Scientist: How does a helical minibinder grip a surface of strands where greasy side chains lie among polar ones? It has to cover the former without stranding the latter. Our target is a zinc-ribbon domain-containing protein from Phascolarctobacterium.

Target: MRIDGAGGCFDNRLYEVDIDVAWNIALLCVNEMGVTIDEQDDAAHQLHFHNKKKIMQLAMQSLDEETVQVIMDSTKERLQIYNWKREDKEVNQFYELFEKKLTEYRAFILCPNCSAKISSLVKFCPECGCKVK

Starting binder: NPLSPKEILEIILGVDKFYIFNRKEIHKEILEAMLDIVEKYVEKDPDFKKYLEENPGSSDAKLVRHVYRELKERVNQ

Co-folded model of the target and the binder:
Amino acid sequence: MRIDGAGGCFDNRLYEVDIDVAWNIALLCVNEMGVTIDEQDDAAHQLHFHNKKKIMQLAMQSLDEETVQVIMDSTKERLQIYNWKREDKEVNQFYELFEKKLTEYRAFILCPNCSAKISSLVKFCPECGCKVK
Amino acid sequence: NPLSPKEILEIILGVDKFYIFNRKEIHKEILEAMLDIVEKYVEKDPDFKKYLEENPGSSDAKLVRHVYRELKERVNQ
Repeated sequence: MRIDGAGGCFDNRLYEVDIDVAWNIALLCVNEMGVTIDEQDDAAHQLHFHNKKKIMQLAMQSLDEETVQVIMDSTKERLQIYNWKREDKEVNQFYELFEKKLTEYRAFILCPNCSAKISSLVKFCPECGCKVK
Repeated sequence: NPLSPKEILEIILGVDKFYIFNRKEIHKEILEAMLDIVEKYVEKDPDFKKYLEENPGSSDAKLVRHVYRELKERVNQ
């Protein structure tokens, strides 16, 4: 659920993924966003960062054994007097990057026999022929 | 006017946001107030209770269940 307002944007999305995997993907995403990291707490899965316009917070928590909540909050450092309904570019950019990288993570596994990078969907490794599923 | 299930979800999401970004240092009185808010809707609002029962595997239900469970556990510590 996403909440936009004059002061910023708050969004949260749920993903079926290991929280440590999700956290590492999120750090890669934030590093691609051209931001300055102010505080990183890997144990709590919390990150504070900023750019010239916004102060941002990212957090994660496990909701159950299979589901991770990814929370992104953005607060504008300056109030914009026009376009109160404008979408938050940084929040959108983060989730677009995150979902892309998560899809890429899920698309490939290593073959248990030959270590080839293979589609996570195959039944047999195309390089060595061993049964993967 | 009674709140819709979506308006109630916005309230619970606000509680979740406050909890996750402040969970290291939340006074017990604040945890109890947060729990009272969530419990009011989950246990005592018939329309919201019905909404959760009709959507038990939804993202909304997973979030609400987690927030309610976490607050109950923290208040009882």

Colleague: The binder meets it with helices 1 and 4. All structures and binding effects here are computed, with none measured experimentally. Each mutant builds on the best design so far, the incumbent. Swapped residues are the binder's; the partners they touch are the target's.

Scientist: What about serine 59 to alanine and tyrosine 68 to phenylalanine, in helix 4?

Colleague: Ser59 rests on target Leu14, while Tyr68 has no lasting partner. The pair is predicted to be harmless but no better, so the incumbent stays. Alanine still meets Leu14, suggesting the hydroxyl is dispensable.

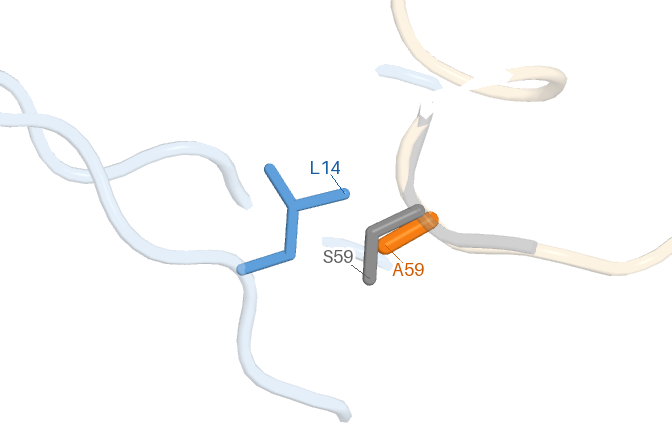
Serine 59 to alanine beside target Leu14, with old side chains gray, new ones orange and target residues blue. Only one of the repeated predictions is pictured each time, with dashes for its possible hydrogen bonds; the description keeps to bonds found in a majority of the models.

Scientist: Glutamate 10 to aspartate and isoleucine 20 to asparagine, in helix 1?

Colleague: Glu10 touches Met1; Ile20 lies against Gln61 and Ile71, its backbone hydrogen-bonded to Gln46. This is predicted to be severely damaging. No reliable complex emerges, possibly because asparagine covers nonpolar Ile71 poorly.

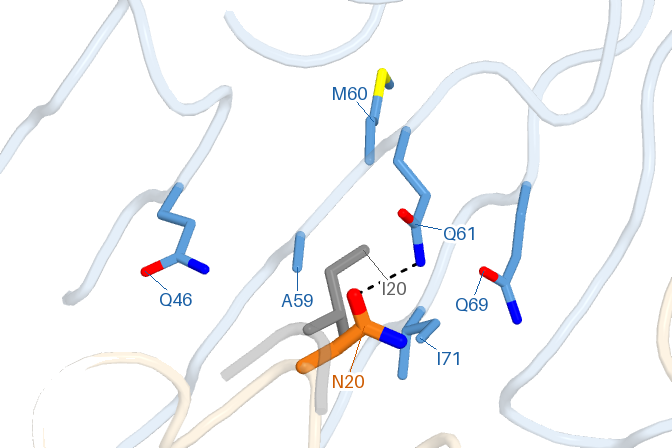
Isoleucine 20 to asparagine, with target Gln46, Gln61 and Ile71.

Scientist: Glycine 14 to arginine, lysine 40 to tyrosine and serine 59 to alanine?

Colleague: Gly14 in helix 1 and Lys40 in helix 2 lack steady partners; Ser59 touches Leu14. The mutant is predicted to be strongly advantageous and becomes the incumbent. Arg14 lies against Phe10 and hydrogen-bonds to the Asp4 backbone, while Tyr40 stays unengaged and alanine keeps Leu14. Arginine's reach plausibly explains the gain, though no mutant isolates it.

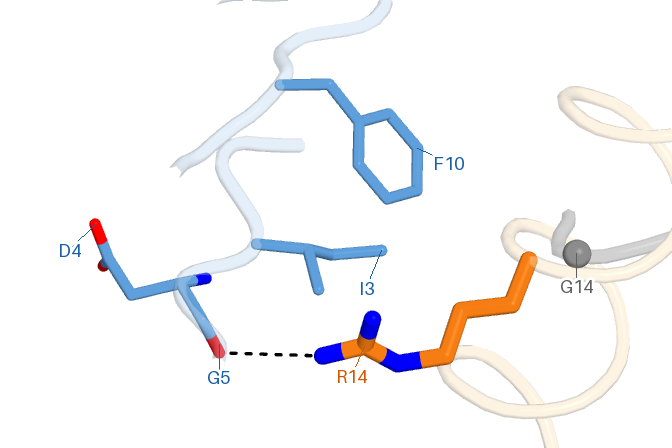
Glycine 14 to arginine, with target Asp4 and Phe10.

Scientist: How about glutamate 10 to isoleucine with lysine 17 to tyrosine?

Colleague: Glu10 now touches Ile3. Lys17, also in helix 1, crosses Phe10 and Ile71 to form a salt bridge with Asp73. These swaps are predicted to be very harmful. Ile10 keeps Ile3, and Tyr17 hydrogen-bonds to Gln57 and Asp73, but neutral bonds may not replace a charge pair.

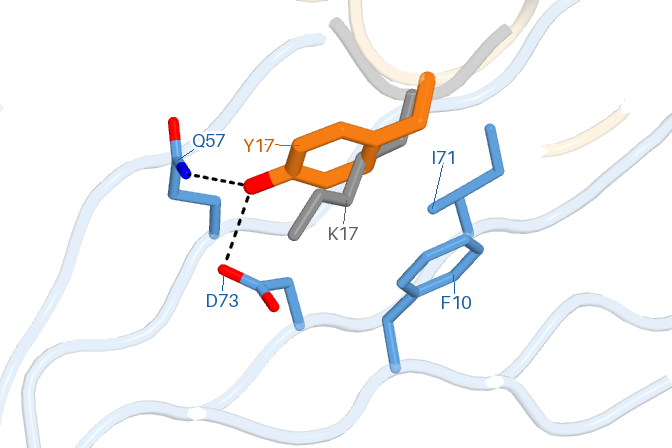
Lysine 17 to tyrosine, with target Phe10, Gln57 and Asp73.

Scientist: Lysine 6 to histidine, leucine 9 to phenylalanine and phenylalanine 21 to tyrosine?

Colleague: Along helix 1, Lys6 grazes Met1, Leu9 rests on it, and Phe21 covers target Gln57, Leu58, Ala59 and Ile71. The trio is predicted to be highly damaging. His6 and Phe9 touch Met1, and Tyr21 bonds to the Gln57 backbone but leaves Leu58. Binder Leu13 and Arg14 lose Phe10, which may outweigh the added bond.

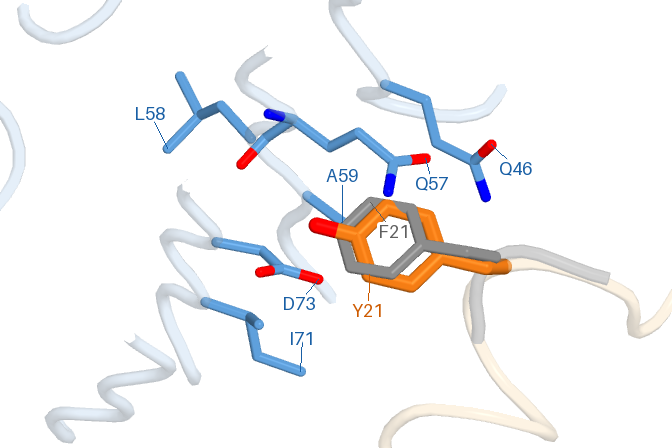
Phenylalanine 21 to tyrosine, with target Gln57, Leu58 and Ile71.

Scientist: Arginine 23 to methionine and alanine 59 to leucine?

Colleague: Arg23, in helix 1, hydrogen-bonds to Gln61, and the alanine touches Leu14. Together the swaps are predicted to be very harmful. Met23 merely brushes Gln46, while Leu59 retains Leu14 and binder Leu63 loses it. The missing bond or crowding could be responsible.

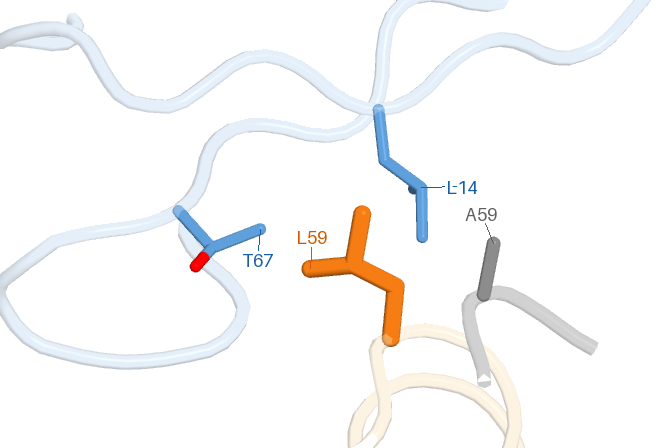
Alanine 59 to leucine, with target Leu14 and Thr67.

Scientist: Isoleucine 20 to threonine, phenylalanine 21 to valine and leucine 63 to phenylalanine?

Colleague: Ile20 and Phe21 share target Ile71; binder Leu63, in helix 4, meets target Leu14, Leu63 and Gln69. The combination is predicted to be severely damaging. Its placement becomes uncertain, perhaps because two smaller side chains leave too little nonpolar contact.

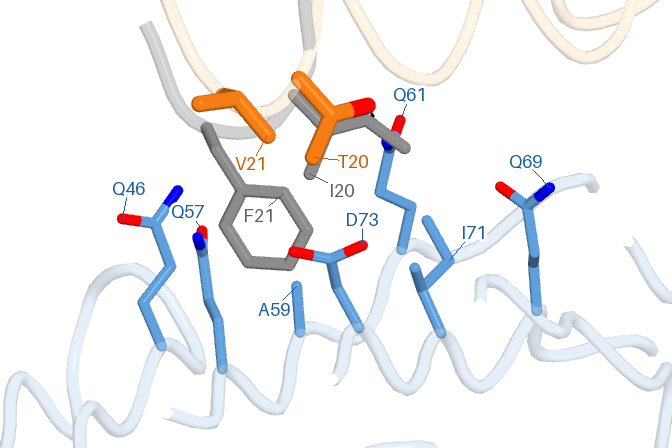
Isoleucine 20 to threonine and phenylalanine 21 to valine, with target Ala59 and Ile71.

Scientist: And leucine 9 to phenylalanine alone?

Colleague: Leu9 sits against Met1. The swap is predicted to be harmful. Phe9 keeps that contact, but binder Leu63 loses Leu14 and Gln69, so the larger ring may shift how helix 4 sits.

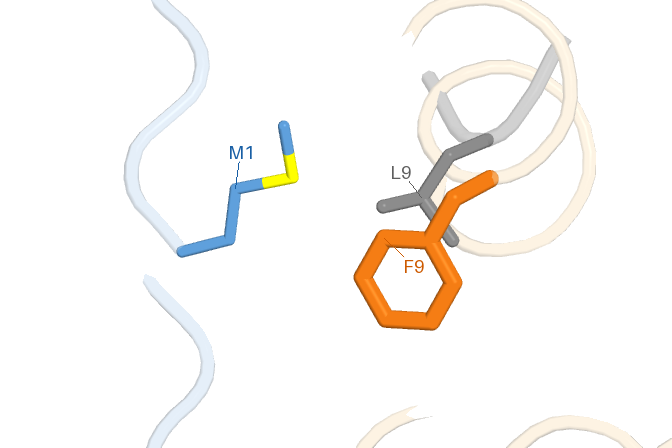
Leucine 9 to phenylalanine beside target Met1.

Scientist: Lysine 17 to tyrosine with leucine 63 to asparagine?

Colleague: Lys17 pairs with Asp73, and the leucine covers target Leu14, Leu63 and Gln69. Replacing both is predicted to be highly damaging. Tyr17 bonds to Gln57 and Asp73, and Asn63 to Gln69, apparently poor compensation for a salt bridge and leucine packing.

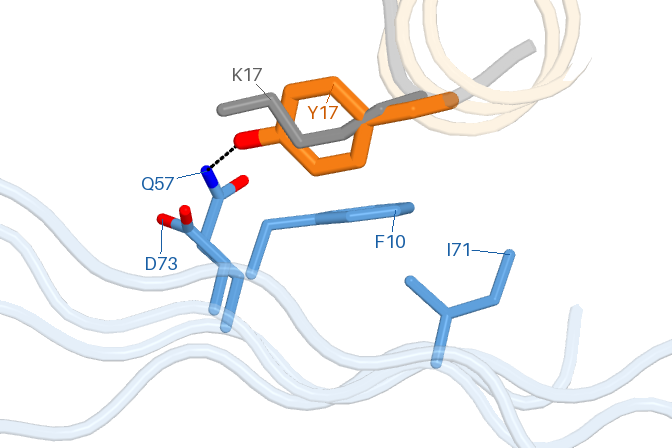
Lysine 17 to tyrosine, with target Gln57, Ile71 and Asp73.

Scientist: What does phenylalanine 21 to serine do?

Colleague: The ring spans target Gln57, Leu58, Ala59 and Ile71. This single swap is predicted to be very harmful. Serine only skims Gln46 and Gln57, and binder Leu9 and Leu13 lose contacts too, suggesting that the ring seats much of helix 1.

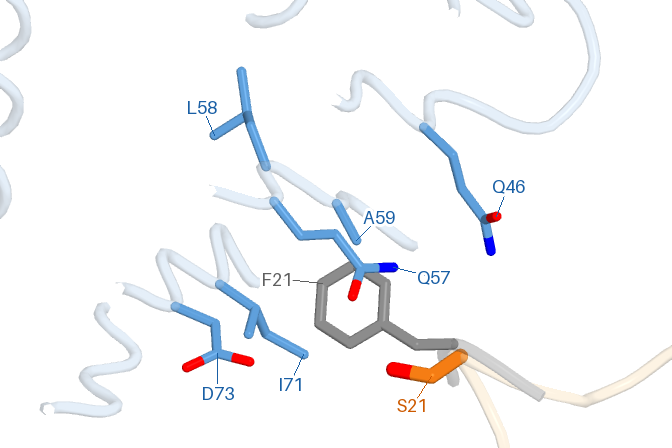
Phenylalanine 21 to serine, with target Gln57, Leu58, Ala59 and Ile71.

Scientist: Glutamate 10 to tryptophan, lysine 17 to arginine and phenylalanine 21 to leucine?

Colleague: Glu10 meets Ile3, Lys17 reaches Phe10, Ile71 and Asp73, and Phe21 covers its patch. The mutant is predicted to be severely damaging. Trp10 keeps Ile3 and Arg17 the salt bridge, but Leu21 touches only Gln57. Neither Arg17 nor Leu21 covers Ile71, so charge pairing alone seems insufficient.

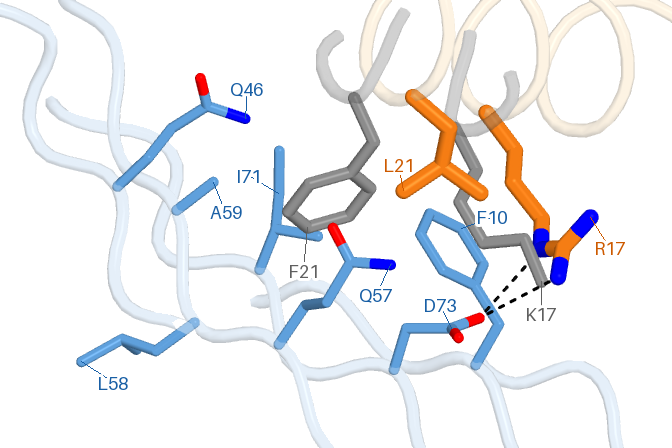
Phenylalanine 21 to leucine and lysine 17 to arginine, with target Gln57, Ile71 and Asp73.

Scientist: Glutamate 53 to lysine and arginine 69 to lysine?

Colleague: They sit in helices 3 and 4, without steady partners. The pair is predicted to be helpful and joins the incumbent. Neither lysine engages the target. Binder Leu63 trades target Leu63 for Asn12, and binder His66 loses its bond to Gln61. These contacts don't explain the gain.

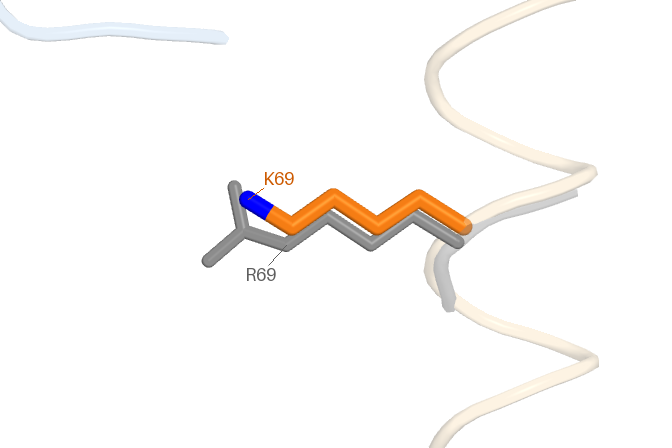
Arginine 69 to lysine, with no target residue near enough to draw.

Scientist: Leucine 13 to lysine and isoleucine 20 to leucine?

Colleague: Leu13 nestles among Met1, Ile3 and Phe10; Ile20 covers Gln61 and Ile71. The swaps are predicted to be very harmful. No dependable arrangement appears, perhaps because of charge in a greasy patch, or altered branching at position 20.

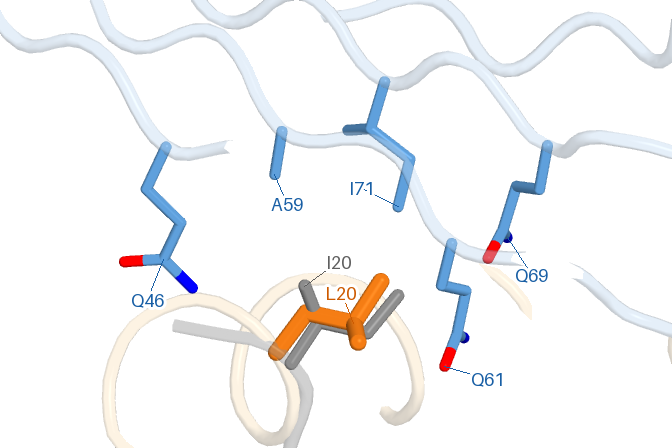
Isoleucine 20 to leucine, with target Gln61 and Ile71.

Scientist: Glutamate 10 to valine, lysine 17 to glycine and alanine 59 to asparagine?

Colleague: Their partners include Ile3, Asp73 and Leu14, respectively. This set is predicted to be highly damaging, leaving the bound geometry unresolved. Glycine cannot form the salt bridge and may loosen the helix, though the other swaps could contribute.

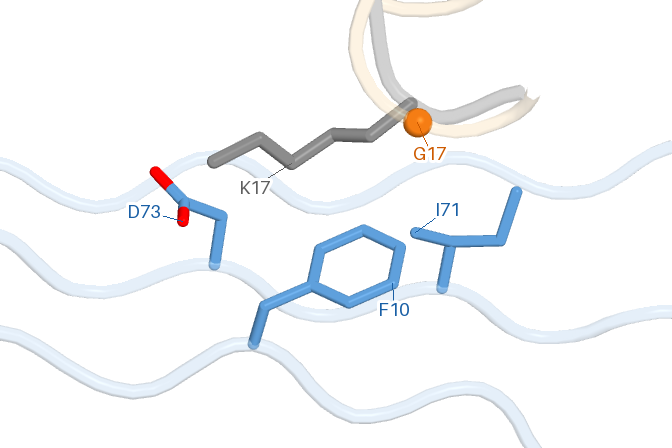
Lysine 17 to glycine, with target Phe10, Ile71 and Asp73.

Scientist: What about histidine 66 to asparagine?

Colleague: His66, in helix 4, leans on target Leu63. The swap is predicted to be advantageous and is carried forward. Asn66 touches the same residue, so the contacts offer no explanation.

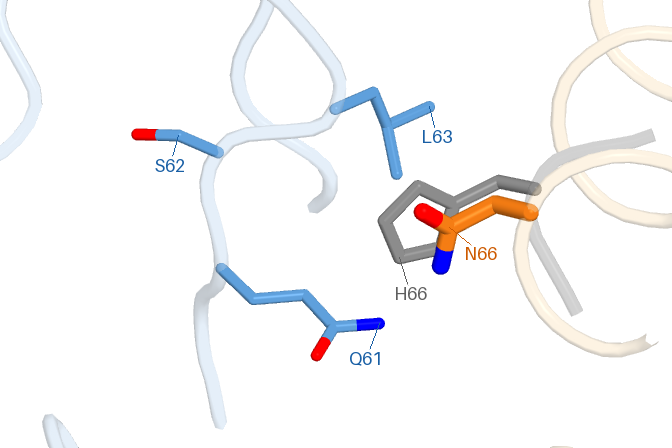
Histidine 66 to asparagine, with target Gln61, Ser62 and Leu63.

Scientist: Lysine 17 to glutamate and isoleucine 20 to glutamine?

Colleague: Both old residues touch Ile71, and Lys17 pairs with Asp73. Changing them is predicted to be severely damaging. The binder finds no convincing placement; glutamate probably repels Asp73, while glutamine may weaken nonpolar packing.

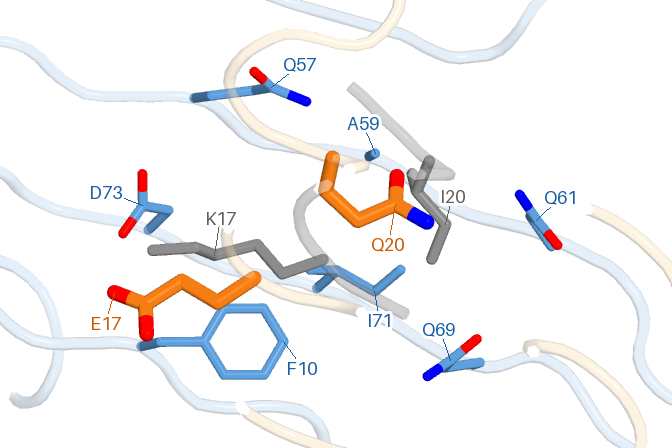
Isoleucine 20 to glutamine and lysine 17 to glutamate, with target Ile71 and Asp73.

Scientist: Leucine 13 to glutamate, isoleucine 20 to threonine and aspartate 60 to tryptophan?

Colleague: Leu13 meets Met1, Ile3 and Phe10, Ile20 covers Gln61 and Ile71, and Asp60 in helix 4 touches Met1. The mutant is predicted to be very harmful. Glu13 adds bonds to Asn12 and the Met1 backbone, Trp60 gains Leu14, and Thr20 loses Gln61. Burying a charge may cost more than the new contacts repay.

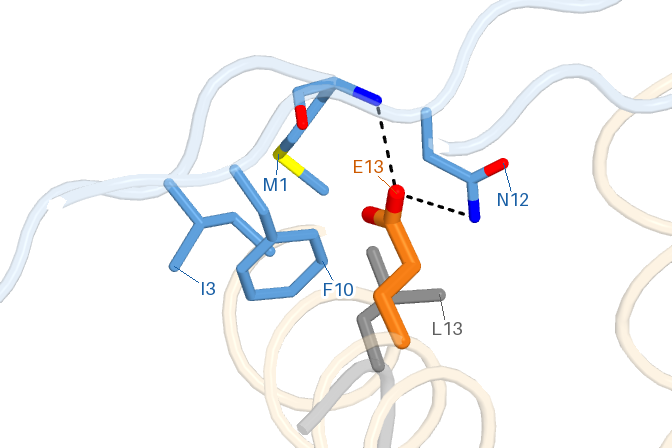
Leucine 13 to glutamate, with target Met1, Ile3, Phe10 and Asn12.

Scientist: Which design comes out best?

Colleague: The incumbent carrying Arg14, Tyr40, Lys53, Ala59, Asn66 and Lys69, a set predicted to be strongly advantageous over the start.

Its sequence: NPLSPKEILEIILRVDKFYIFNRKEIHKEILEAMLDIVEYYVEKDPDFKKYLKENPGSADAKLVRNVYKELKERVNQ

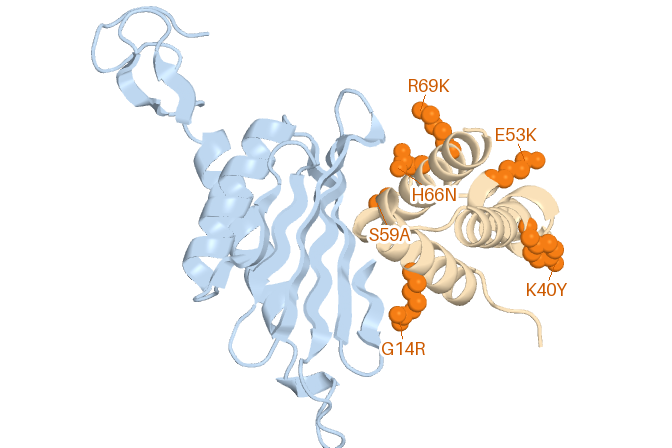
The final complex, with the target pale blue, the binder pale orange and changed side chains as orange spheres.

Scientist: So what does this target want?

Colleague: The predictions favor a helix 1 that covers the target's nonpolar patches. The clearest case is Phe21, over target Gln57, Leu58, Ala59 and Ile71. Combined swaps also point to nonpolar Leu13 and Ile20, positive Lys17 reaching Asp73, and long Arg14 against Phe10. Leucine is preferred to phenylalanine at position 9. On helix 4, the favored design has small Ala59 and nonpolar Leu63 against target Leu14, with asparagine preferred to histidine at 66.

The predictions argue against shrinking Phe21 and, less directly, against charge at 13, polar side chains at 20, or replacing Lys17. Extra hydrogen bonds are not expected to make up for lost packing or a lost salt bridge.